The target is the phosphocarrier protein HPr from Eubacteriales.

Target sequence: MQEAIVKSKNGIHARPASMIASLANQYSGEIALIKGEKSYNAKSIMSIMSMGLQENDLVKVEAKGDGAEAIELEIQKIINDIQE

Starting nanobody, numbered sequentially along the chain: QVQLAETGGGLVQPGGARTLSCAASESISSLLAIGWYRQAPGKPRELVAEITFNGRTYYGDSLKGRFTISRDNAANTVNLQMNNLAPEDTALYYCNAVKMIGDDFEFYWGQGTQVTVSS

This is the structural model for those sequences.
Amino acid sequence: MQEAIVKSKNGIHARPASMIASLANQYSGEIALIKGEKSYNAKSIMSIMSMGLQENDLVKVEAKGDGAEAIELEIQKIINDIQE
Amino acid sequence: QVQLAETGGGLVQPGGARTLSCAASESISSLLAIGWYRQAPGKPRELVAEITFNGRTYYGDSLKGRFTISRDNAANTVNLQMNNLAPEDTALYYCNAVKMIGDDFEFYWGQGTQVTVSS
């Protein structure tokens, strides 16, 4: 499980959300984004947009299956590096 | 498939106000998100405002609270109210929408409407 901080001043609106979903869909196992106590399917752009992620929000990235740590780190990097 | 038509652009004096409107060829309630981007000459396209399927709004940080996005379901439009306009707001303003297509999604763009703020 990895933790990320939303650094984008514009939050995670539709375009950044699509980047996360596209990468998550390349992973064969389950992968979720966690905000507080709620878990959201990282493969679903609608699910990600429902989180309402804003600048400085803490997000946990949790995958289950082969390559879990690798995809968790890749999604963490996207969330940390979004500039729009 | 989704066609977007912007209106409301033109020449505005500094300190002025203007409302842009985006008409969609299908119900805006069927879209994941709809909003506005802008591009000034020599600059990358940037988010201005976006409203999502559940009513959440996002704004670009350069707006300083001067712009407001809203949906008008009766007119099937998304409107951008721009107040206290300055020369740095001069840009081509594009309507943008995101639609779910099966298990995937697509982005759609309008042709853009020019807003020019002149002294």
């Amino acid at each position: 499980m990895q933790e990320a901080i939303v650094k984008s001043k514009n939050g995670i609106h539709a375009r950044p959300a699509s980047m996360i979903a596209s990468l998550a869909n390349q992973y064969s196992g389950e992968i979720a984004l966690i905000k507080g106590e709620k878990s959201y399917n990282a493969k679903s752009i609608m699910s990600i947009m429902s989180m309402g992620l804003q600048e400085n929000d803490l997000v946990k990235v949790e995958a289950k299956g082969d390559g879990a740590e690798a995809i968790e780190l890749e999604i963490q990097k996207i969330i940390n590096d979004i500039q729009e | 498939q989704v066609q977007l038509a912007e209106t409301g652009g033109g020449l505005v004096q500094p300190g002025g106000a203007r409302t842009l409107s985006c008409a969609a060829s299908e119900s805006i309630s069927s879209l994941l998100a709809i909003g506005w981007y802008r591009q000034a000459p020599g600059k990358p396209r940037e988010l201005v405002a976006e409203i999502t399927f559940n009513g959440r709004t996002y704004y670009g940080d350069s707006l300083k609270g001067r712009f407001t996005i809203s949906r008008d379901n009766a007119a099937n439009t998304v409107n951008l109210q721009m107040n206290n306009l300055a020369p740095e707001d001069t840009a081509l303003y594009y309507c943008n929408a995101v639609k779910m297509i099966g298990d995937d999604f697509e982005f759609y763009w309008g042709q853009g409407t020019q807003v020019t703020v002149s002294s």

All structures and binding changes described here are a computational model's predictions, not experimental observations.

## Trial 1: F107→P

The nanobody's F107, in CDR3, rested against A14, R15 and S18 on a target helix. Replacing it with proline likely disfavored complex formation, and strongly so. The model could no longer place the binder reliably. Proline removes the aromatic ring and constrains the backbone, and either could have been responsible.

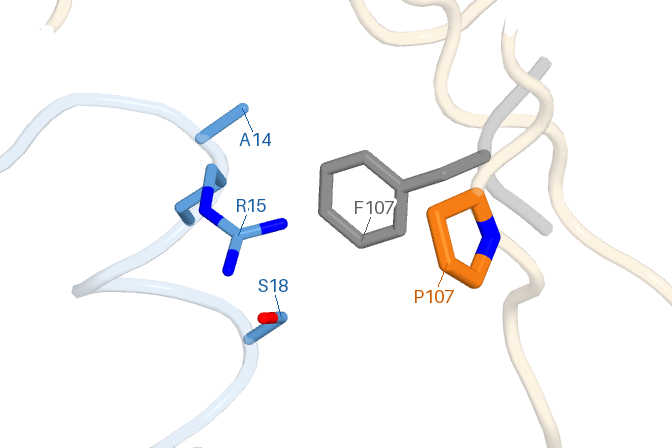
F107→P beside target A14, R15 and S18, with the old side chain in gray, the new one in orange and target residues in blue. Dashes in these pictures mark polar contacts in a single prediction; a bond that most other predictions lack is treated as absent in the text.

## Trial 2: M100→E and F105→W

Two CDR3 mutations came together: M100→E, where the methionine grazed the target's I45 and M46, and F105→W, where the phenylalanine lay against its S18 and I45. Predicted affinity went down relative to the starting design, which remained the current lead.

The binder docked differently, with E100 against target A14 and W105 against target M49. A charge near a greasy patch or a bulkier ring could have prompted the move, but this trial could not separate them.

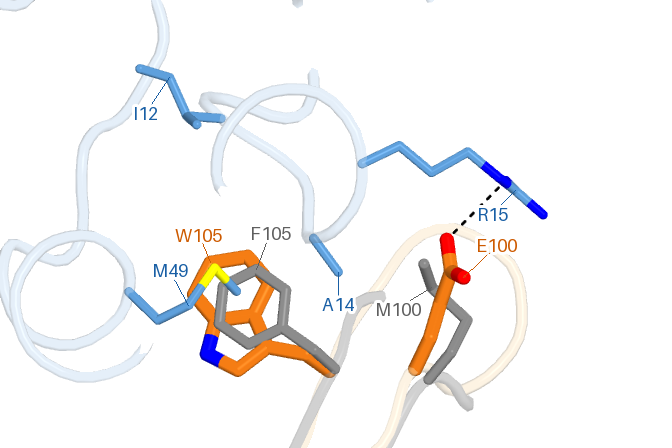
M100→E and F105→W with target I12, A14, R15 and M49, the old binder overlaid on the new pose.

## Trial 3: F107→G

F107→G removed the binder side chain that covered the target's A14, R15 and S18. The variant probably bound much worse, and no dependable docking emerged. Since glycine and proline have opposite effects on backbone flexibility, the simplest shared explanation was the loss of the ring's contact with the helix.

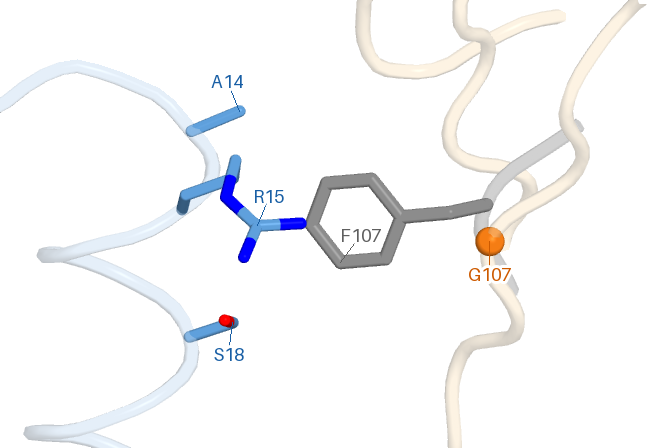
F107→G next to target A14, R15 and S18.

## Trial 4: F53→G

In CDR2, F53 leaned on the target's M46. The predicted effect of F53→G, judged against the current lead, was a large reduction in binding, and the binder's placement again became uncertain. An aromatic ring fits well against methionine's flexible, nonpolar side chain, and glycine presumably left nothing to hold that spot.

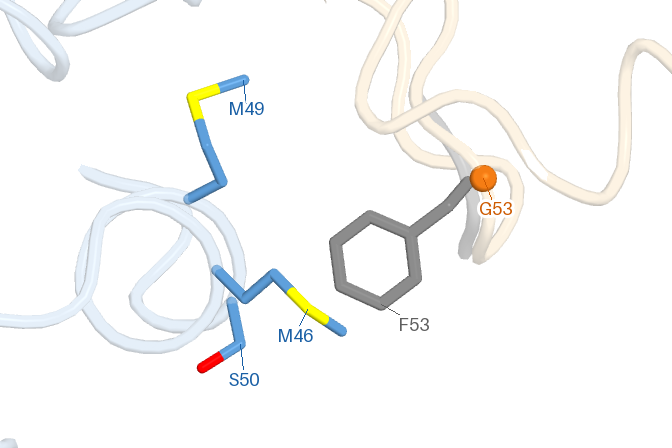
F53→G with target M46, M49 and S50.

## Trial 5: R56→Y and F107→D

This trial paired R56→Y in CDR2 with F107→D in CDR3. The arginine had touched target G52, and the phenylalanine target A14, R15 and S18. Together the mutations likely favored complex formation by a wide margin, and the double mutant became the current lead.

Y56 lay against the target's M51 and G52, while D107 formed a salt bridge with its R15. Elsewhere, binder E50 met target H13, binder Y58 met target G11, and the backbone of binder T57 hydrogen-bonded to target Q54. A flat ring suits the exposed backbone around a glycine, and a carboxylate complements arginine, so either mutation or both could have driven the gain.

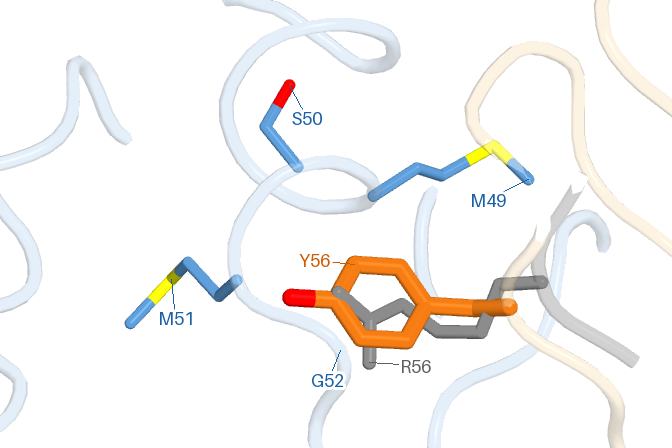
R56→Y alongside target M49, S50, M51 and G52.

## Trial 6: D107→H

D107→H exchanged the aspartate paired with target R15 for a mostly neutral ring. Predicted affinity dropped sharply. The binder shifted to another pose, and H107 found no lasting partner. Losing the salt bridge was the likely cause, and the smaller, more polar histidine apparently could not stand in for the original phenylalanine either.

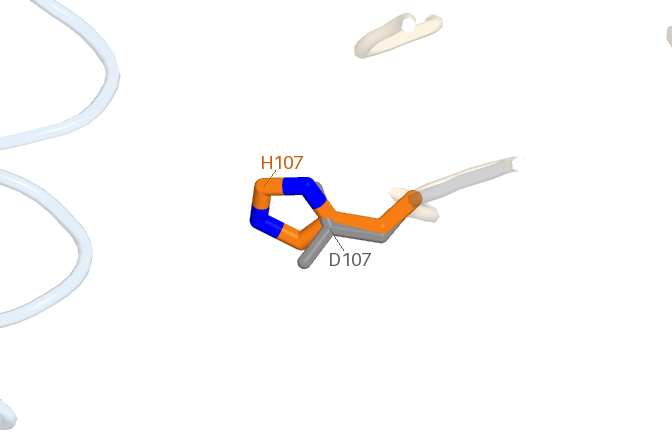
D107→H, with the old binder overlaid on the new pose and no target residue near enough to draw.

## Trial 7: Y56→R

Y56→R restored the original arginine in place of the tyrosine lying on target M51 and G52, while keeping D107. This variant probably bound far worse than the current lead.

R56 reached only target G52. The hydrogen bond from binder T57 to target Q54 disappeared, as did the contacts of binder L32 with target M46 and binder Y58 with target G52. New contacts from binder F53 to target M49 and binder M100 to target M46 did not compensate. The reversal showed that the tyrosine mattered in its own right, perhaps by seating the neighboring stretch of CDR2.

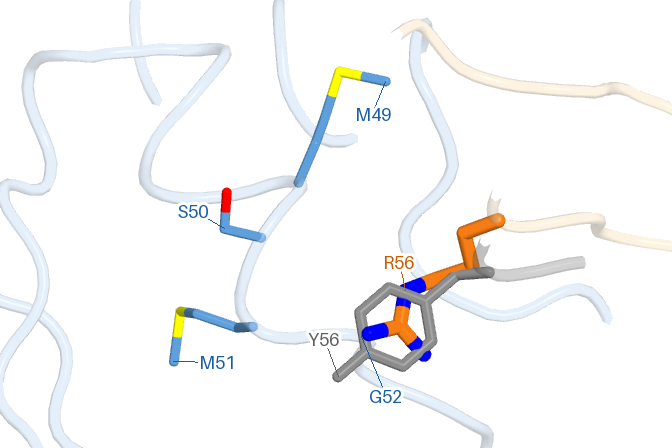
Y56→R near target M49, S50, M51 and G52.

## Trial 8: F105→W

F105→W was now tried alone, enlarging the CDR3 ring that touched the target's S18 and I45. The modelled effect on binding was an improvement, and the mutation joined the current lead.

W105 kept those contacts and extended along the helix to target A21 and S22, though binder Y58 slipped off target G52. These small helix residues seemed to leave room for a broad indole. That cast suspicion on M100→E in trial 2, but positions 56 and 107 had also changed since then.

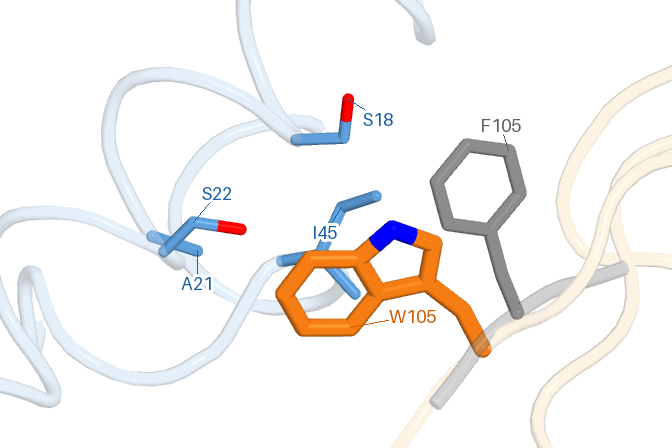
F105→W against target S18, A21, S22 and I45.

## Trial 9: Y56→W

In the current lead, Y56 sat against target G52. Swapping it for tryptophan likely left complex formation about unchanged, so the tyrosine stayed.

W56 covered the target's S50, M51 and G52 and hydrogen-bonded to the S50 backbone, while binder Y58 regained target G52. The extra contacts brought no clear benefit. Taken with the arginine result, this suggested that the site wanted an aromatic face and that tyrosine already supplied enough of one.

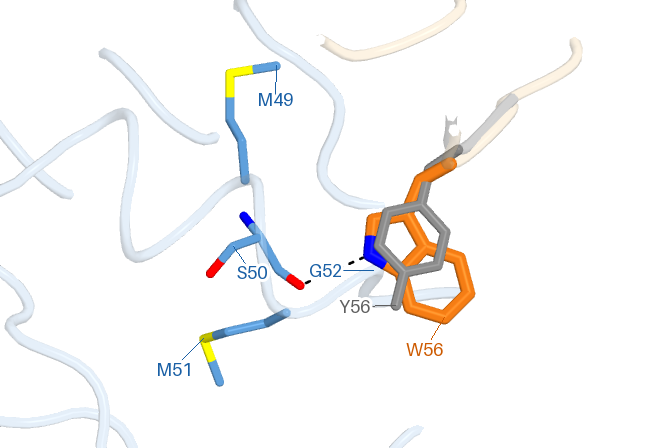
Y56→W with target M49, S50, M51 and G52.

## Trial 10: F53→N

F53→N put a small amide in place of the CDR2 ring resting on target M46. Predicted affinity fell steeply. N53 made no persistent contact, and binder W105 lost touch with target S22. As with glycine, the likely problem was too little nonpolar surface to cover the methionine.

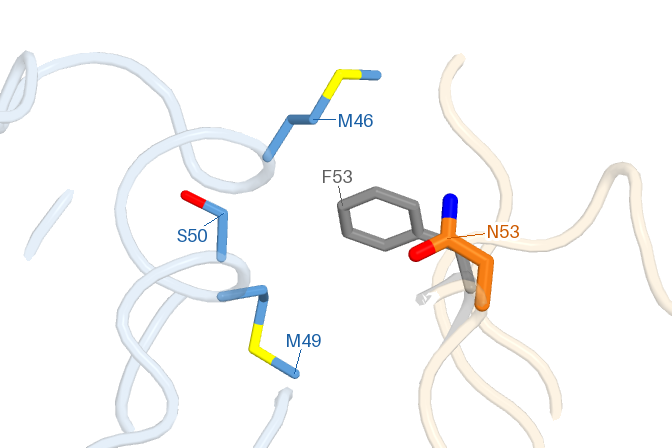
F53→N beside target M46, M49 and S50.

## Trial 11: T57→E

The CDR2 residue T57 used its backbone to hydrogen-bond with target Q54. The T57→E variant probably bound about as well as the current lead, and it was not kept. E57 made the same bond, and binder Y58 picked up target G52. A backbone interaction can survive a change of side chain, which may explain the tolerance.

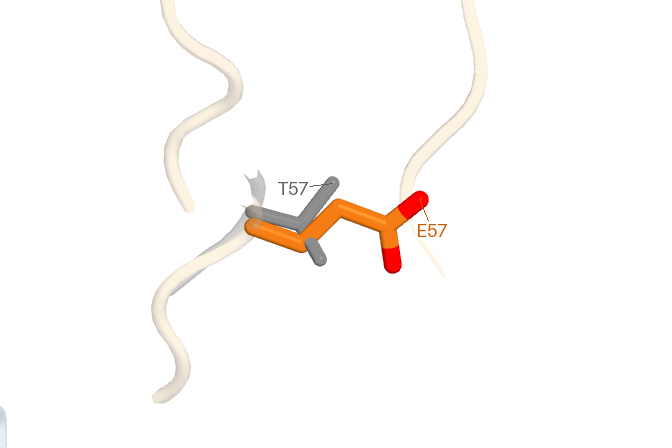
T57→E, with no target residue close enough to be shown.

## Trial 12: Y59→L

Y59, also in CDR2, only brushed the target's K9 and N10. The computed effect of Y59→L was a reduction in binding. L59 retained a faint contact with target N10, a change too small to explain the result well. The tyrosine may have helped support the nanobody's own structure.

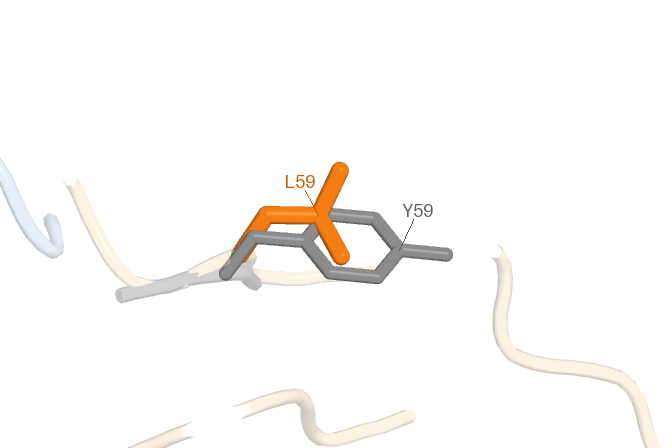
Y59→L, with no target residue within drawing range.

## Trial 13: E106→R

E106→R reversed the charge of a CDR3 residue that had no consistent contact with the target. It likely made little difference to complex formation and was not carried forward. R106 also stayed clear of the target. Although it sat between W105 and D107 in the binder's sequence, this side chain presumably faced solvent.

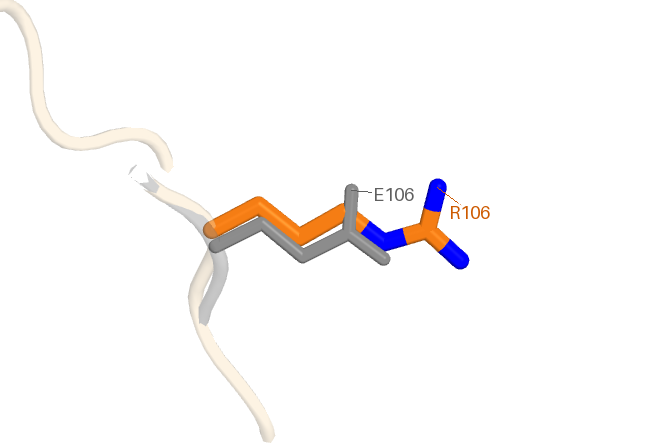
E106→R, with no target residue nearby to display.

## Trial 14: Y59→K

Y59→K placed a flexible, positively charged side chain where the tyrosine skimmed target K9 and N10. Predicted affinity decreased. K59 just reached target N10, and binder V98 lost its contact with target A14. Repulsion from target K9 would not account for the loss with neutral leucine too, so a supporting role for the ring remained a plausible, unproven explanation.

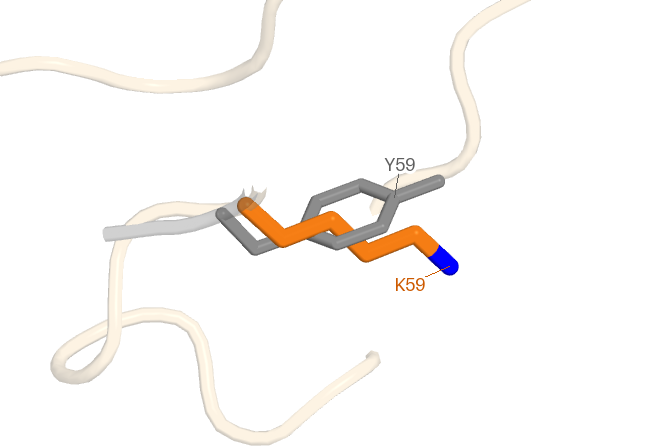
Y59→K, with no target residue near enough to include.

## Trial 15: M100→N

In the current lead, M100 in CDR3 rested on target I45. The M100→N variant probably bound about equally well, and the methionine was retained.

N100 lightly touched the target's I45 and M46. Binder Y58 gained target G52, while binder L32 lost target M49. Position 100 thus seemed to contribute little, although tolerating a neutral amide did not mean it would tolerate glutamate's charge.

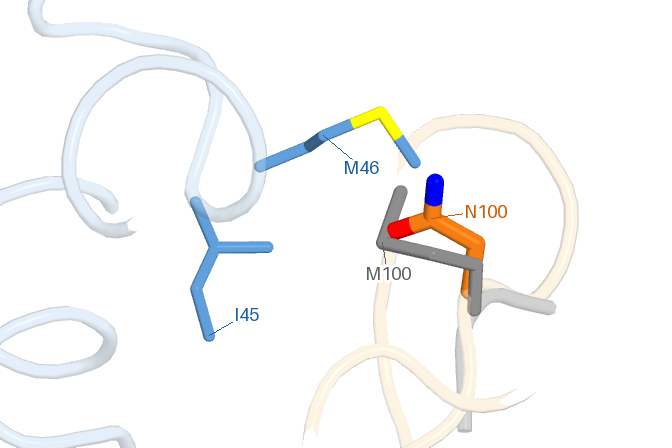
M100→N next to target I45 and M46.

## Trial 16: Y58→T

Y58 in CDR2 lay across the target's G11, I12, H13 and Q54 and hydrogen-bonded to the I12 backbone. The predicted effect of Y58→T on binding was a large reduction, with no convincing placement of the binder. Threonine also has a hydroxyl, but it was probably too short to make that bond or replace the ring's broad contact.

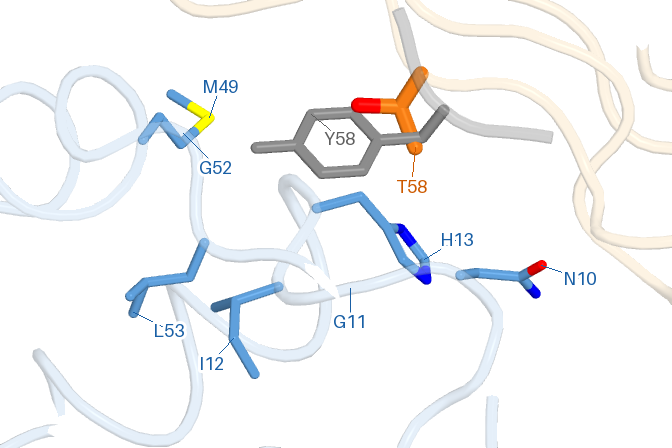
Y58→T among target N10, G11, I12, H13, M49, G52 and L53.

## Trial 17: V98→F

V98→F enlarged a CDR3 side chain that touched target A14. The mutation likely favored complex formation, and it entered the current lead.

F98 kept target A14 and also reached R15 and I45, apparently filling space between two target helices that valine had left open. The binder's framework Y37 and CDR3 N96 both gained hydrogen bonds to target R15, suggesting that the ring helped position the arginine.

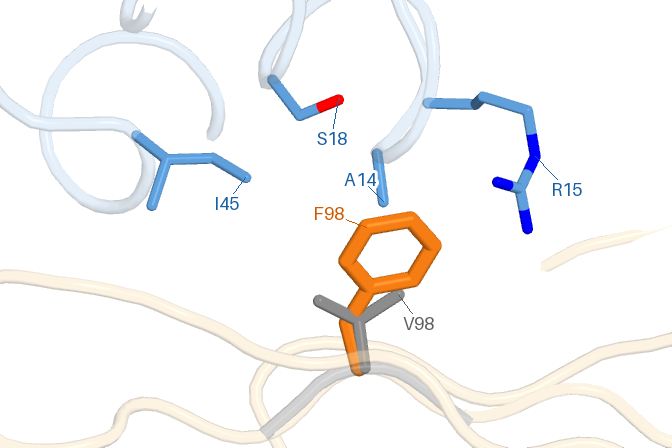
V98→F with target A14, R15, S18 and I45.

## Trial 18: D107→S

D107→S replaced the salt-bridge partner of target R15 with a small, uncharged side chain. Predicted affinity went down sharply. The pose changed, and S107 had no stable contact with the target. Even with F98 present, polarity alone seemed to be no substitute for the aspartate's charge.

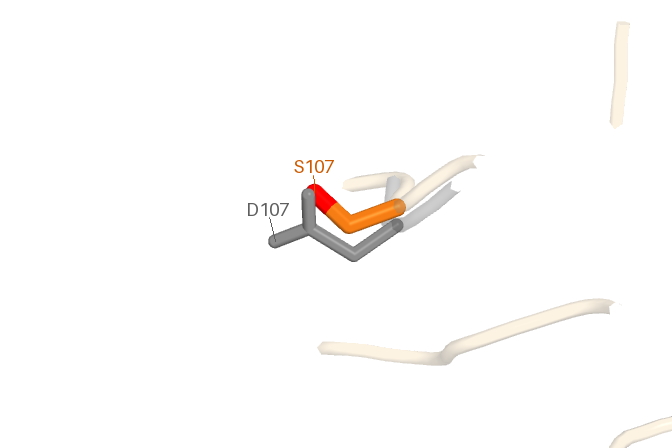
D107→S, with the old binder overlaid on the new pose and no target residue close enough to show.

## The final design and what HPr wants

The best design came from trial 17 and carried R56→Y, V98→F, F105→W and F107→D. It had a confidently modelled interface and was predicted to bind far better than the starting nanobody.

Final sequence: QVQLAETGGGLVQPGGARTLSCAASESISSLLAIGWYRQAPGKPRELVAEITFNGYTYYGDSLKGRFTISRDNAANTVNLQMNNLAPEDTALYYCNAFKMIGDDWEDYWGQGTQVTVSS

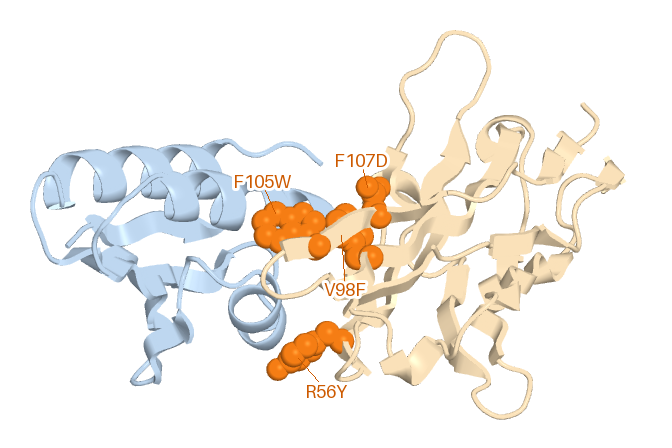
The final complex, with the target in pale blue, the binder in pale orange and the mutated side chains as orange spheres.

The predictions favored a binder that surrounded the target's R15. Binder D107 supplied a salt bridge, Y37 and N96 supplied hydrogen bonds, and F98 and the framework's W109 lay against the arginine. Phenylalanine at 107 had supported the starting pose, but the best designs used aspartate. Proline and glycine in place of the former, and histidine and serine in place of the latter, were all expected to be very costly.

Elsewhere, the predictions favored aromatic side chains: F53 on target M46, tyrosine or tryptophan at 56 over target S50 to G52, and Y58 along the target's G11 to H13 loop. In CDR3, larger rings were preferred, with F98 reaching target I45 and W105 covering target S18, A21 and S22. Binder L32, L47, E50, T52 and D61 also made contacts but were never varied.

Binder positions 57, 100 and 106 tolerated glutamate, asparagine and arginine, respectively, with no predicted gain. The changes to avoid, according to the model, were small or polar residues at 53 and 58, arginine at 56, and leucine or lysine at 59, whose tyrosine mattered despite hardly meeting the target.